Interviewer: How does the starting design, a 63-residue minibinder, sit on its target, a universal stress protein from Chitinophagaceae?

The target sequence is: MTNILVPTDFTAYSLMMAEQAMKNGNYEKCNIVLFHAFQPPVSPLDMLGAGHRDPSCELMSEPFRQACKQLKDSHGSRINKIIVRCMTGSTRSVFRNFVEANDIDLIYCPEDYYFKPVHDRSVDPQFLFKKCGVPVLKSGVRKTEPVYEQPFMPSFPMAAQ

The starting binder is: MEEELRLLREFAKSFGDDEDYMMSAAAELYVFLVKNAPDEETARKLFKKYLERYVEQNKPPVF

Backbone model:
């Protein structure tokens, strides 16, 4: 079982990256770990206190949850599970521990990756990926889209624009 | 108290979170509860409740 870490902005964009990651290699079956890092709150009480809202809970919209389920269901023979894991921490030392604790085998982060800070404490993961102990795949398969029906793309929440 | 801190540390370790930061946050929470609860037993019960809630609320979504 191959564990592939893919950065997520909690939108369809990151699910497109997860699909590309799964298709990029000859993995018989993989787990997708959708990753987001947060700076710890300035006040530690905000982290554990009553009334504090978990950023991942607030960012996990119902449309995003359904899109995760659809991606999993569409590729059930190749995707074992999709896991959304957030890291509270912003240093490479903490990220190396995250990689080990979650049994990450490789990271998929394309060269044209665009970081969207969806939360005040969101951390650009690209710094964390440097020298993290596992390979970072930067490009998709070399077979470019000769037949891709990518135009169906996106039902991502463009309506808000 | 020691049981709750072990739970939080094991949780932070299993996620790969910043353990030192999380333990510092737990200590601040406990001091806050001791200062504001009617007695020590109540503070301990609330502390356990908040840590267990945090662990439960931060379980990763799986699909």
């Amino acid at each position: 079982m191959t564990n592939i870490l893919v950065p997520t902005d909690f939108t369809a964009y990151s699910l497109m990256m997860a699909e590309q990651a799964m298709k990029n290699g000859n993995y018989e079956k993989c787990n997708i770990v959708l990753f987001h890092a947060f700076q710890p709150p300035v006040s530690p009480l905000d982290m554990l206190g009553a009334g504090h809202r978990d950023p991942s809970c607030e960012l996990m919209s119902e449309p995003f949850r359904q899109a995760c389920k659809q991606l999993k269901d569409s590729h059930g023979s190749r995707i074992n599970k999709i896991i959304v894991r957030c890291m509270t921490g912003s240093t490479r030392s903490v990220f190396r521990n995250f990689v080990e604790a979650n049994d990450i085998d490789l990271i998929y982060c394309p060269e044209d990756y665009y970081f969207k800070p969806v939360h005040d404490r969101s951390v650009d993961p690209q710094f964390l990926f440097k020298k993290c102990g596992v390979p970072v795949l930067k490009s998709g398969v070399r077979k470019t889209e000769p037949v891709y029906e990518q135009p169906f793309m996106p039902s991502f929440p463009m309506a808000a624009q | 108290m020691e049981e709750e801190l072990r739970l939080l540390r094991e949780f932070a370790k299993s996620f790969g979170d910043d353990e030192d930061y999380m333990m510092s946050a737990a200590a601040e929470l406990y001091v806050f509860l001791v200062k504001n609860a009617p007695d020590e037993e109540t503070a301990r019960k609330l502390f356990k409740k908040y840590l267990e809630r945090y662990v439960e609320q931060n379980k990763p979504p799986v699909f």

Designer: The binder's second and third helices gather around target Pro44, Leu45, Met47 and Leu48. Its first helix and the following loop reach target Asn102 and Thr88, while its tail pairs as a strand with target Ile82 and Val84. All structures and binding effects here are model predictions, not laboratory measurements.

Interviewer: The first trial is Phe63Leu. The binder's terminal phenylalanine lies against target Met60, Arg65, Cys68 and Lys69, and shares a backbone hydrogen bond with Ile82. What happens?

Designer: Predicted affinity falls. The variant cannot be placed reliably, so its contacts are unknown, but leucine may be too small to replace the broad ring.

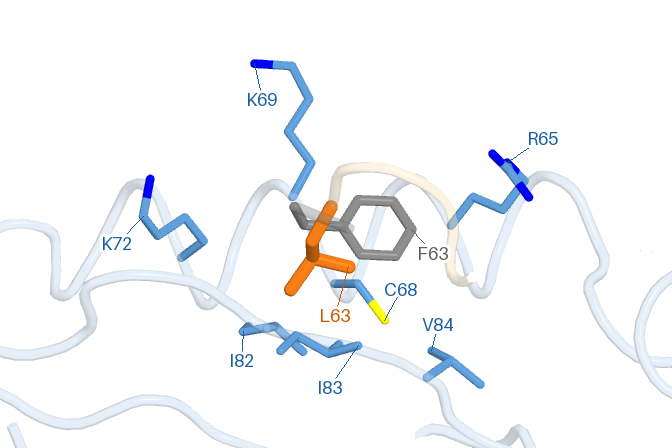
Phe63Leu, overlaid on the earlier pose near target Arg65, Cys68, Lys69 and Ile82, with the old side chain gray, the new one orange and target residues blue. Only one of the repeated predictions is pictured each time, with dashes for its possible hydrogen bonds; the text goes by what most predictions agree on, which may be fewer bonds.

Interviewer: What about Glu28Gln, where the second helix rests on target Pro44?

Designer: The score is essentially unchanged. Glutamine keeps that contact, suggesting that the negative charge matters little.

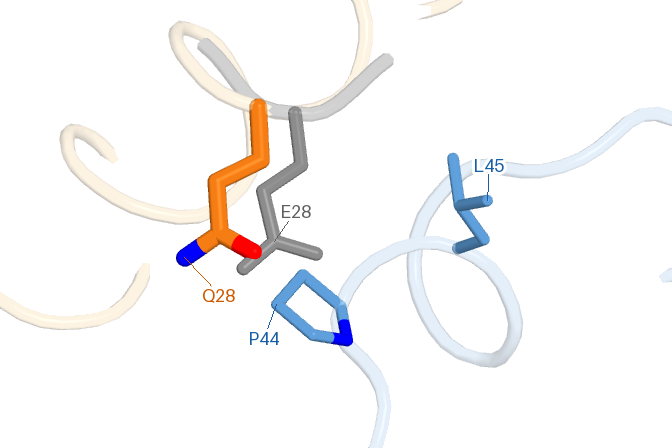
Glu28Gln beside target Pro44 and Leu45.

Interviewer: Phe15Thr changes a first-helix residue whose backbone hydrogen-bonds to target Asn102. How does it fare?

Designer: About level by the score, although the pose is too uncertain to say whether that bond survives. The starting design stays.

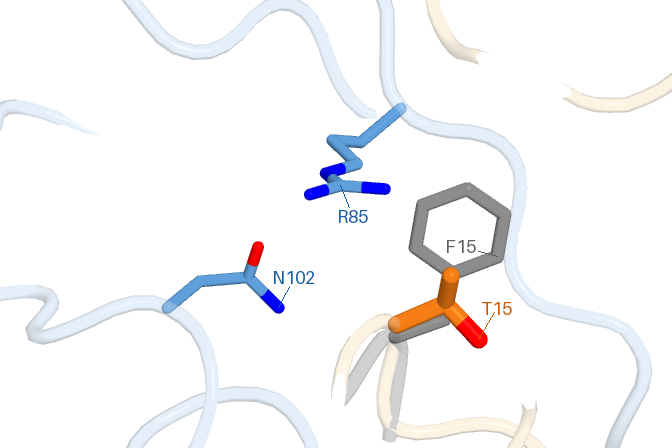
Phe15Thr near target Arg85 and Asn102.

Interviewer: And Ala26Phe, in the second helix, where alanine only grazes target Leu48?

Designer: It is computed to be neutral. The ring settles against Leu48, as does binder Tyr50, but binder Leu29, Arg53 and Tyr54 give up contacts. The gains and losses may cancel.

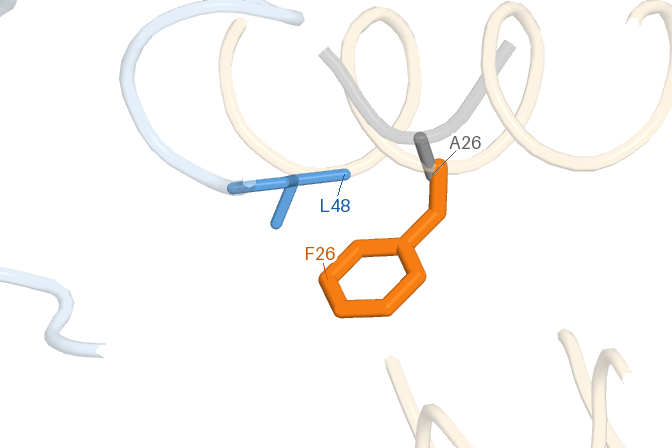
Ala26Phe beside target Leu48.

Interviewer: Ser14Glu puts an acid in the first helix, where serine skims target Ala101 and Asn102. Any effect?

Designer: Predicted affinity holds steady. Glutamate stays just as peripheral, apparently finding no partner for its charge.

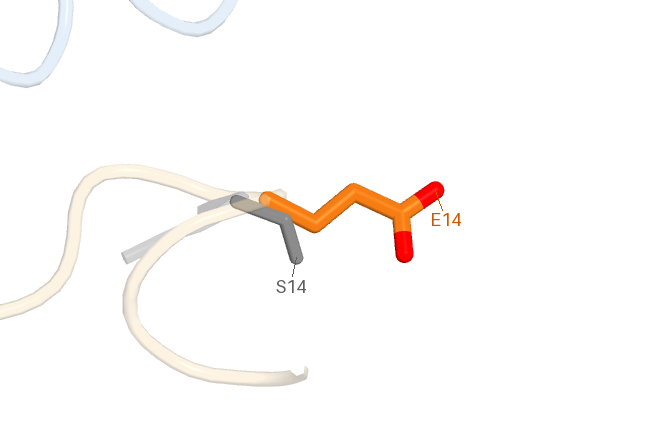
Ser14Glu, with no target residue close enough to draw.

Interviewer: Phe63Trp enlarges the terminal ring that lies among target Met60, Arg65, Cys68, Lys69 and Ile82. What follows?

Designer: A tie by the score. Tryptophan keeps the backbone bond and most neighbors, trading target Met60 for Val84. Taken with the leucine result, this suggests the site suits an aromatic face, with no reward for extra size.

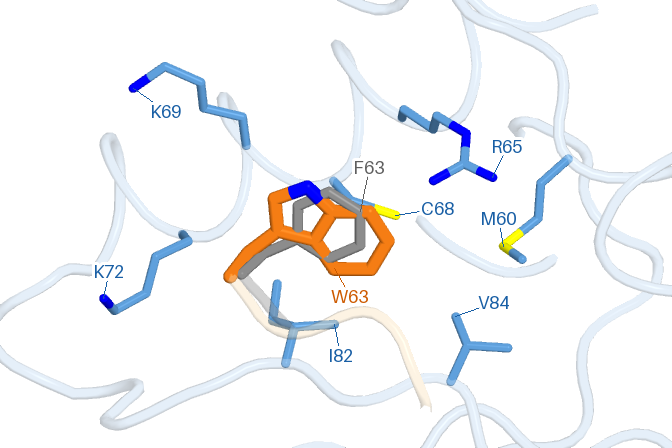
Phe63Trp among target Met60, Arg65, Cys68, Lys69, Ile82 and Val84.

Interviewer: Ser14Lys gives a positive charge to that position at the fringe of target Ala101 and Asn102. The result?

Designer: Predicted affinity rises, and this becomes the running best. Lysine only brushes Ala101. Elsewhere, binder Tyr54 gains target His52, while binder Tyr21 and Pro60 lose contacts. None of this clearly explains the gain, though glutamate's neutral result hints that the sign of the charge matters.

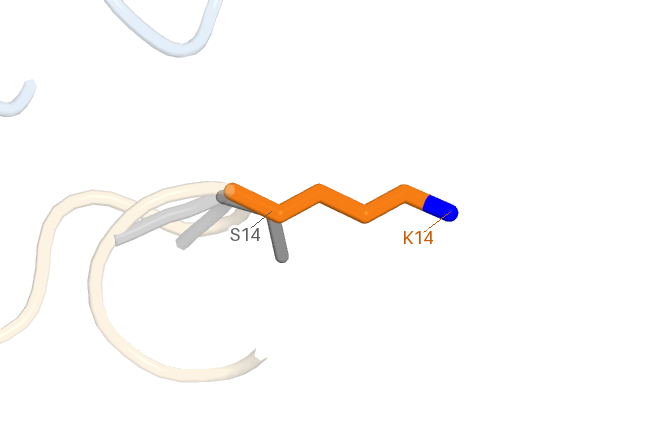
Ser14Lys, with no target residue within drawing range.

Interviewer: Ala12Val alters a first-helix residue with no lasting target contact. Does it register?

Designer: It is superior by the score and joins Lys14 in the running best. Valine makes no steady contact either, but binder Tyr21 regains target Pro44. The larger side chain might adjust how the binder's helices fit together.

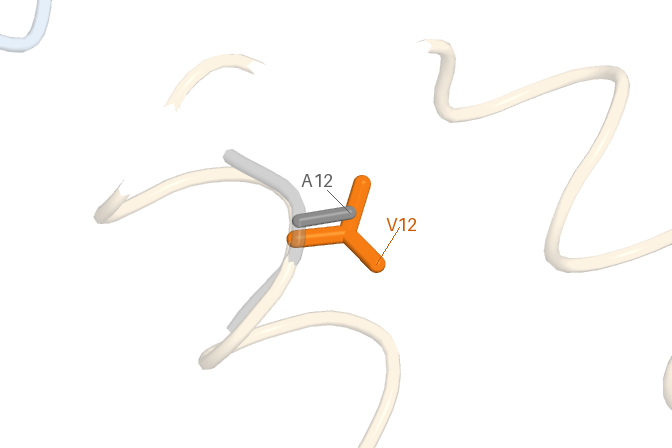
Ala12Val, with no target residue near enough to show.

Interviewer: Next is Asp18Ser. This loop aspartate touches target Val94 and forms a backbone hydrogen bond with Thr88.

Designer: Predicted affinity falls sharply, and no dependable pose emerges. Serine could in principle make the same backbone bond, so the aspartate side chain may be what holds the loop in shape.

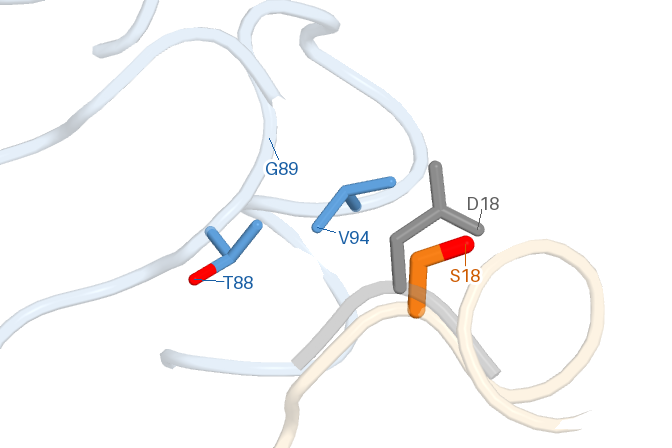
Asp18Ser near target Thr88, Gly89 and Val94.

Interviewer: What does Lys14Pro do, replacing the lysine at the edge of target Ala101?

Designer: It is computed to be unfavorable. Proline remains marginal, near Ala101 and Asn102, while binder Leu51 loses target Leu48 and binder Asn58 loses target Asp54. Proline removes the charge and lacks the amide hydrogen a helix uses, and either could contribute.

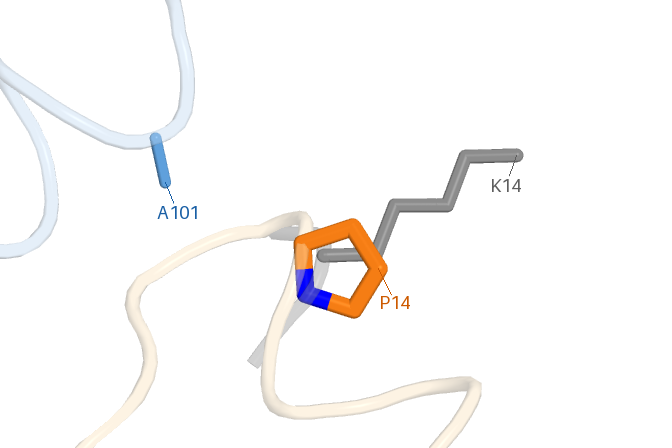
Lys14Pro beside target Ala101.

Interviewer: Gln57Asn shortens a third-helix side chain that lightly touches target His52, Asp54 and Cys57. Does that matter?

Designer: The score hardly moves. Asparagine has no steady target contact, so those light touches probably contribute little. Glutamine stays.

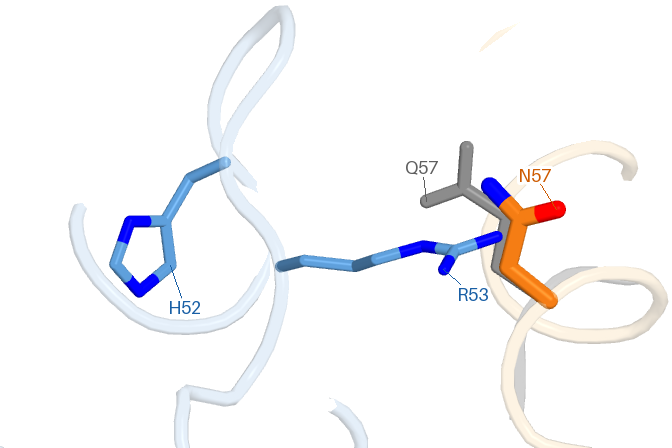
Gln57Asn near target His52 and Arg53.

Interviewer: In the tail strand, Val62Ala trims a side chain lying across target Lys81 and Ile83. How does it compare?

Designer: It is inferior by the score. Alanine only just reaches target Ile82 and Ile83, and binder Tyr21 loses target Pro44. Valine probably supplies both nonpolar coverage and a branched shape suited to strands.

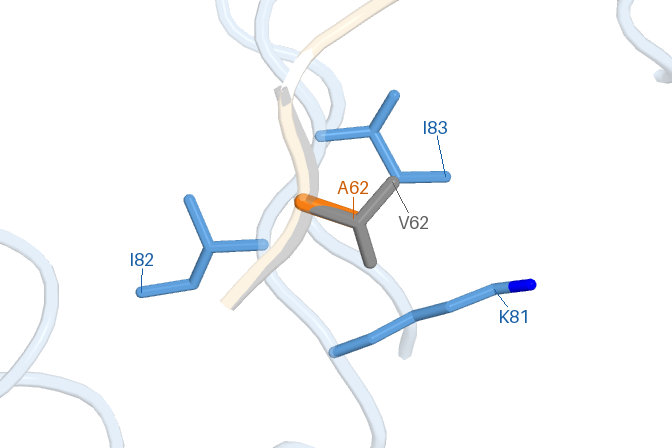
Val62Ala beside target Lys81, Ile82 and Ile83.

Interviewer: Tyr21Phe removes a hydroxyl in the second helix. The tyrosine contacts target Pro40, Pro41, Pro44, Met47 and Thr88, and hydrogen-bonds to the Pro41 backbone.

Designer: That is computed to be strongly unfavorable. The ring still meets Pro40, Pro41 and Met47, but the hydrogen bond is gone, along with the Pro44 and Thr88 contacts. Proline's backbone carbonyl can accept a hydrogen bond, and supplying one likely fixes the ring in position.

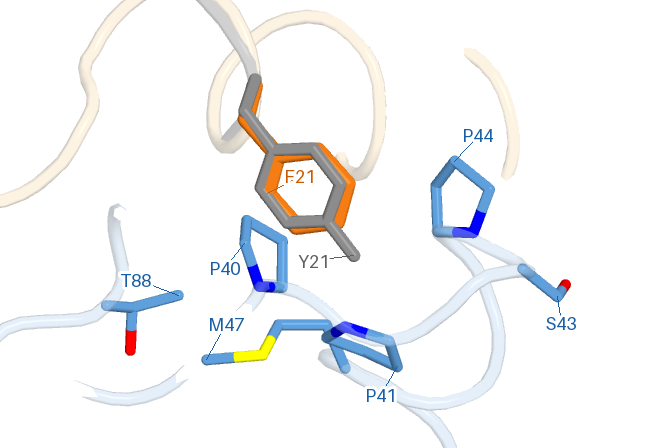
Tyr21Phe among target Pro40, Pro41, Pro44, Met47 and Thr88.

Interviewer: What of Phe15Ile? In the running best, this phenylalanine leans on target Arg85, and its backbone bonds to Arg85 and Asn102.

Designer: Predicted affinity rises, so Ile15 is carried forward. It keeps the Asn102 bond but loses Arg85, while binder Pro60 recovers target Ile83. The contacts offer no clear explanation. Since threonine was neutral earlier, a compact and fully nonpolar side chain may fit best.

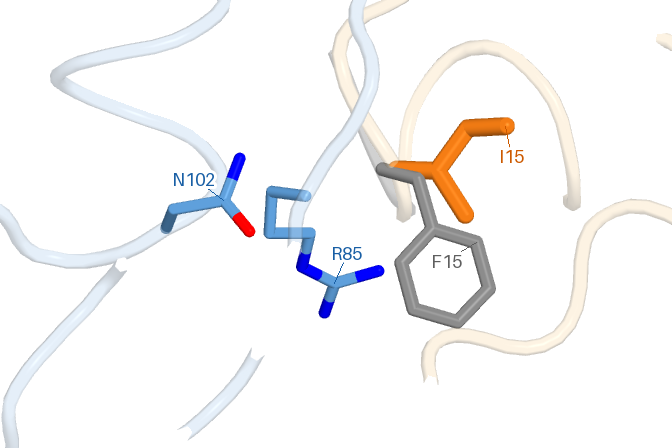
Phe15Ile near target Arg85 and Asn102.

Interviewer: Pro61Val changes the start of the tail strand, where proline touches target Met60 and Val84 and makes a backbone bond with Val84. The outcome?

Designer: The substitution is computed to be favorable and enters the running best. Valine keeps Met60 and the backbone bond, though not the packing against Val84. Binder Ile15 now bonds to target Arg85, and binder Arg53 shifts from target Ala50 to Leu48 and His52. Valine's liking for strands and its amide hydrogen plausibly improve the pairing.

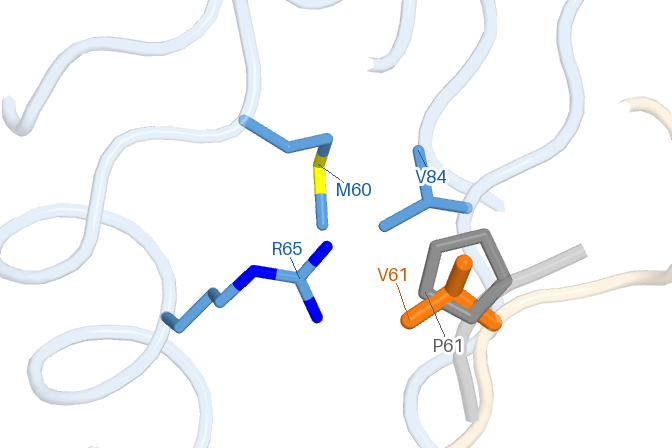
Pro61Val near target Met60, Arg65 and Val84.

Interviewer: With Val61 present, Ile15Phe restores the original ring where isoleucine's backbone bonds to target Arg85 and Asn102. What then?

Designer: It is far inferior by the score. Phenylalanine keeps both bonds and leans on Arg85, which also gains a salt bridge from binder Asp17. However, binder Tyr21 loses target Pro44, and binder Arg53 loses target Leu48 and His52. The ring may improve local contact at the expense of the overall fit.

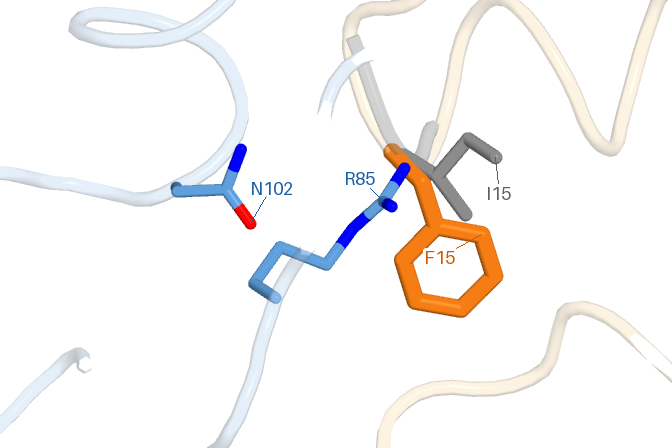
Ile15Phe near target Arg85 and Asn102.

Interviewer: Ala25Leu adds bulk where the second helix meets target Pro44 and Leu48. How does that go?

Designer: Predicted affinity falls steeply. Leucine touches target Pro41, Ser43, Pro44 and Met47, but binder Tyr21 loses Pro44 and Met47, and binder Met22 loses Leu48. The larger side chain seems to crowd out its neighbors.

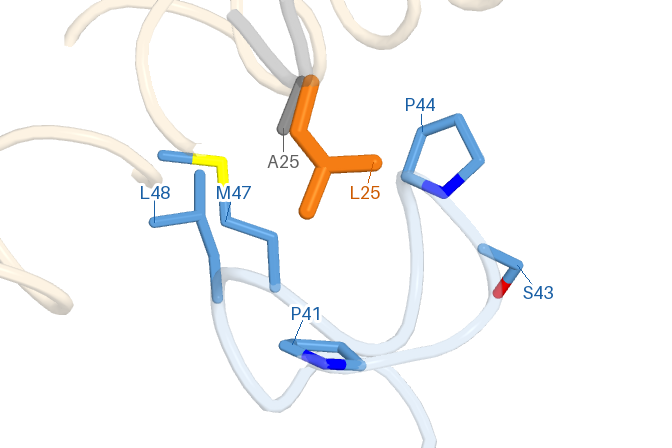
Ala25Leu among target Pro41, Ser43, Pro44, Met47 and Leu48.

Interviewer: Gly16Ala adds a methyl group in the loop, where glycine passes close to target Met87, Val94, Phe98 and Ala101.

Designer: The variant is inferior by the score. Alanine rests against Phe98, but binder Ile15 loses its bond to target Asn102. The turn may need a backbone shape that glycine adopts more easily.

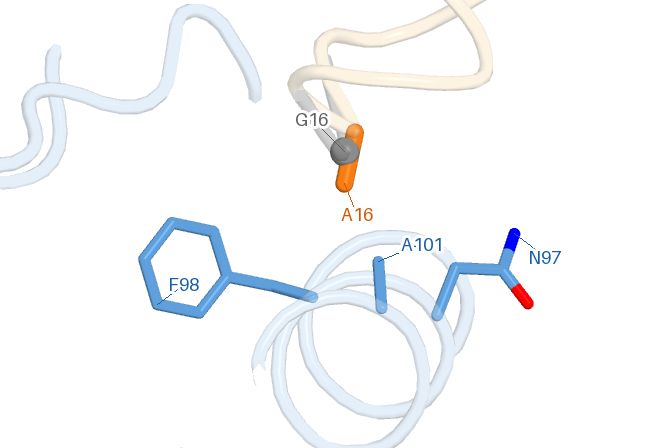
Gly16Ala near target Asn97, Phe98 and Ala101.

Interviewer: Ala25Gln puts a longer, polar side chain in place of the alanine against target Pro44 and Leu48. What is predicted?

Designer: It is computed to be highly unfavorable. Glutamine keeps only Pro44, which binder Tyr21 loses, and binder Leu29 moves from target Leu45 to Leu48. Since nonpolar leucine also fares badly, size is the likely problem.

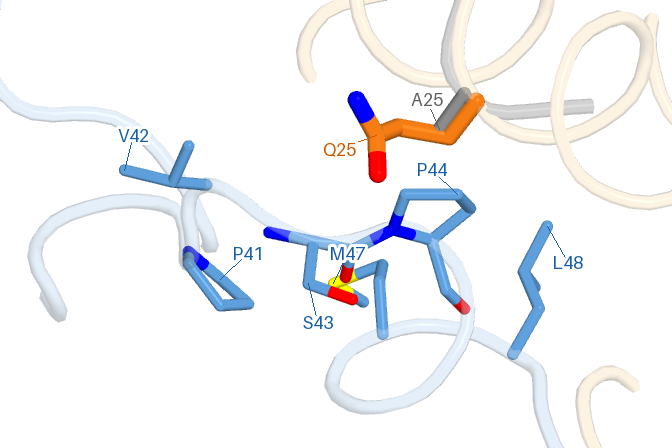
Ala25Gln near target Pro41, Pro44, Met47 and Leu48.

Interviewer: Which design comes out best overall?

Designer: The one carrying Ala12Val + Ser14Lys + Phe15Ile + Pro61Val. It is far superior to the start by the score, and its interface is predicted with confidence.

Its sequence is: MEEELRLLREFVKKIGDDEDYMMSAAAELYVFLVKNAPDEETARKLFKKYLERYVEQNKPVVF

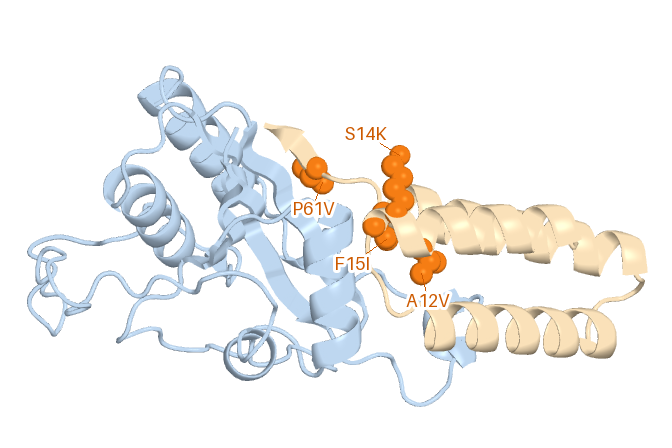
The final complex, with the target pale blue, the binder pale orange and side chains that differ from the start as orange spheres.

Interviewer: So what does this target want from a binder?

Designer: At the target's nonpolar stretch from Pro40 to Leu48, the predictions favor binder Tyr21, with its hydroxyl for the Pro41 backbone, and a small Ala25 that leaves it room. Binder Met22, Leu29, Phe32, Leu51 and Tyr54 cover the rest of that patch, though no trial varies them.

Along the target strand from Lys81 to Val84, they favor a binder strand with valine at 61 and 62 and an aromatic ring at 63. Near target Thr88 and Asn102, they favor binder Ile15, Gly16 and Asp18, supported by Val12 and Lys14, whose benefits appear indirect. Binder positions 26, 28 and 57 tolerate the substitutions tried.

The predictions argue against bulk at binder position 25, phenylalanine at 15 or 21, proline at 14, shrinking 18, 62 or 63, and adding a side chain at 16. A new contact can come with a lower predicted affinity when neighboring residues lose theirs.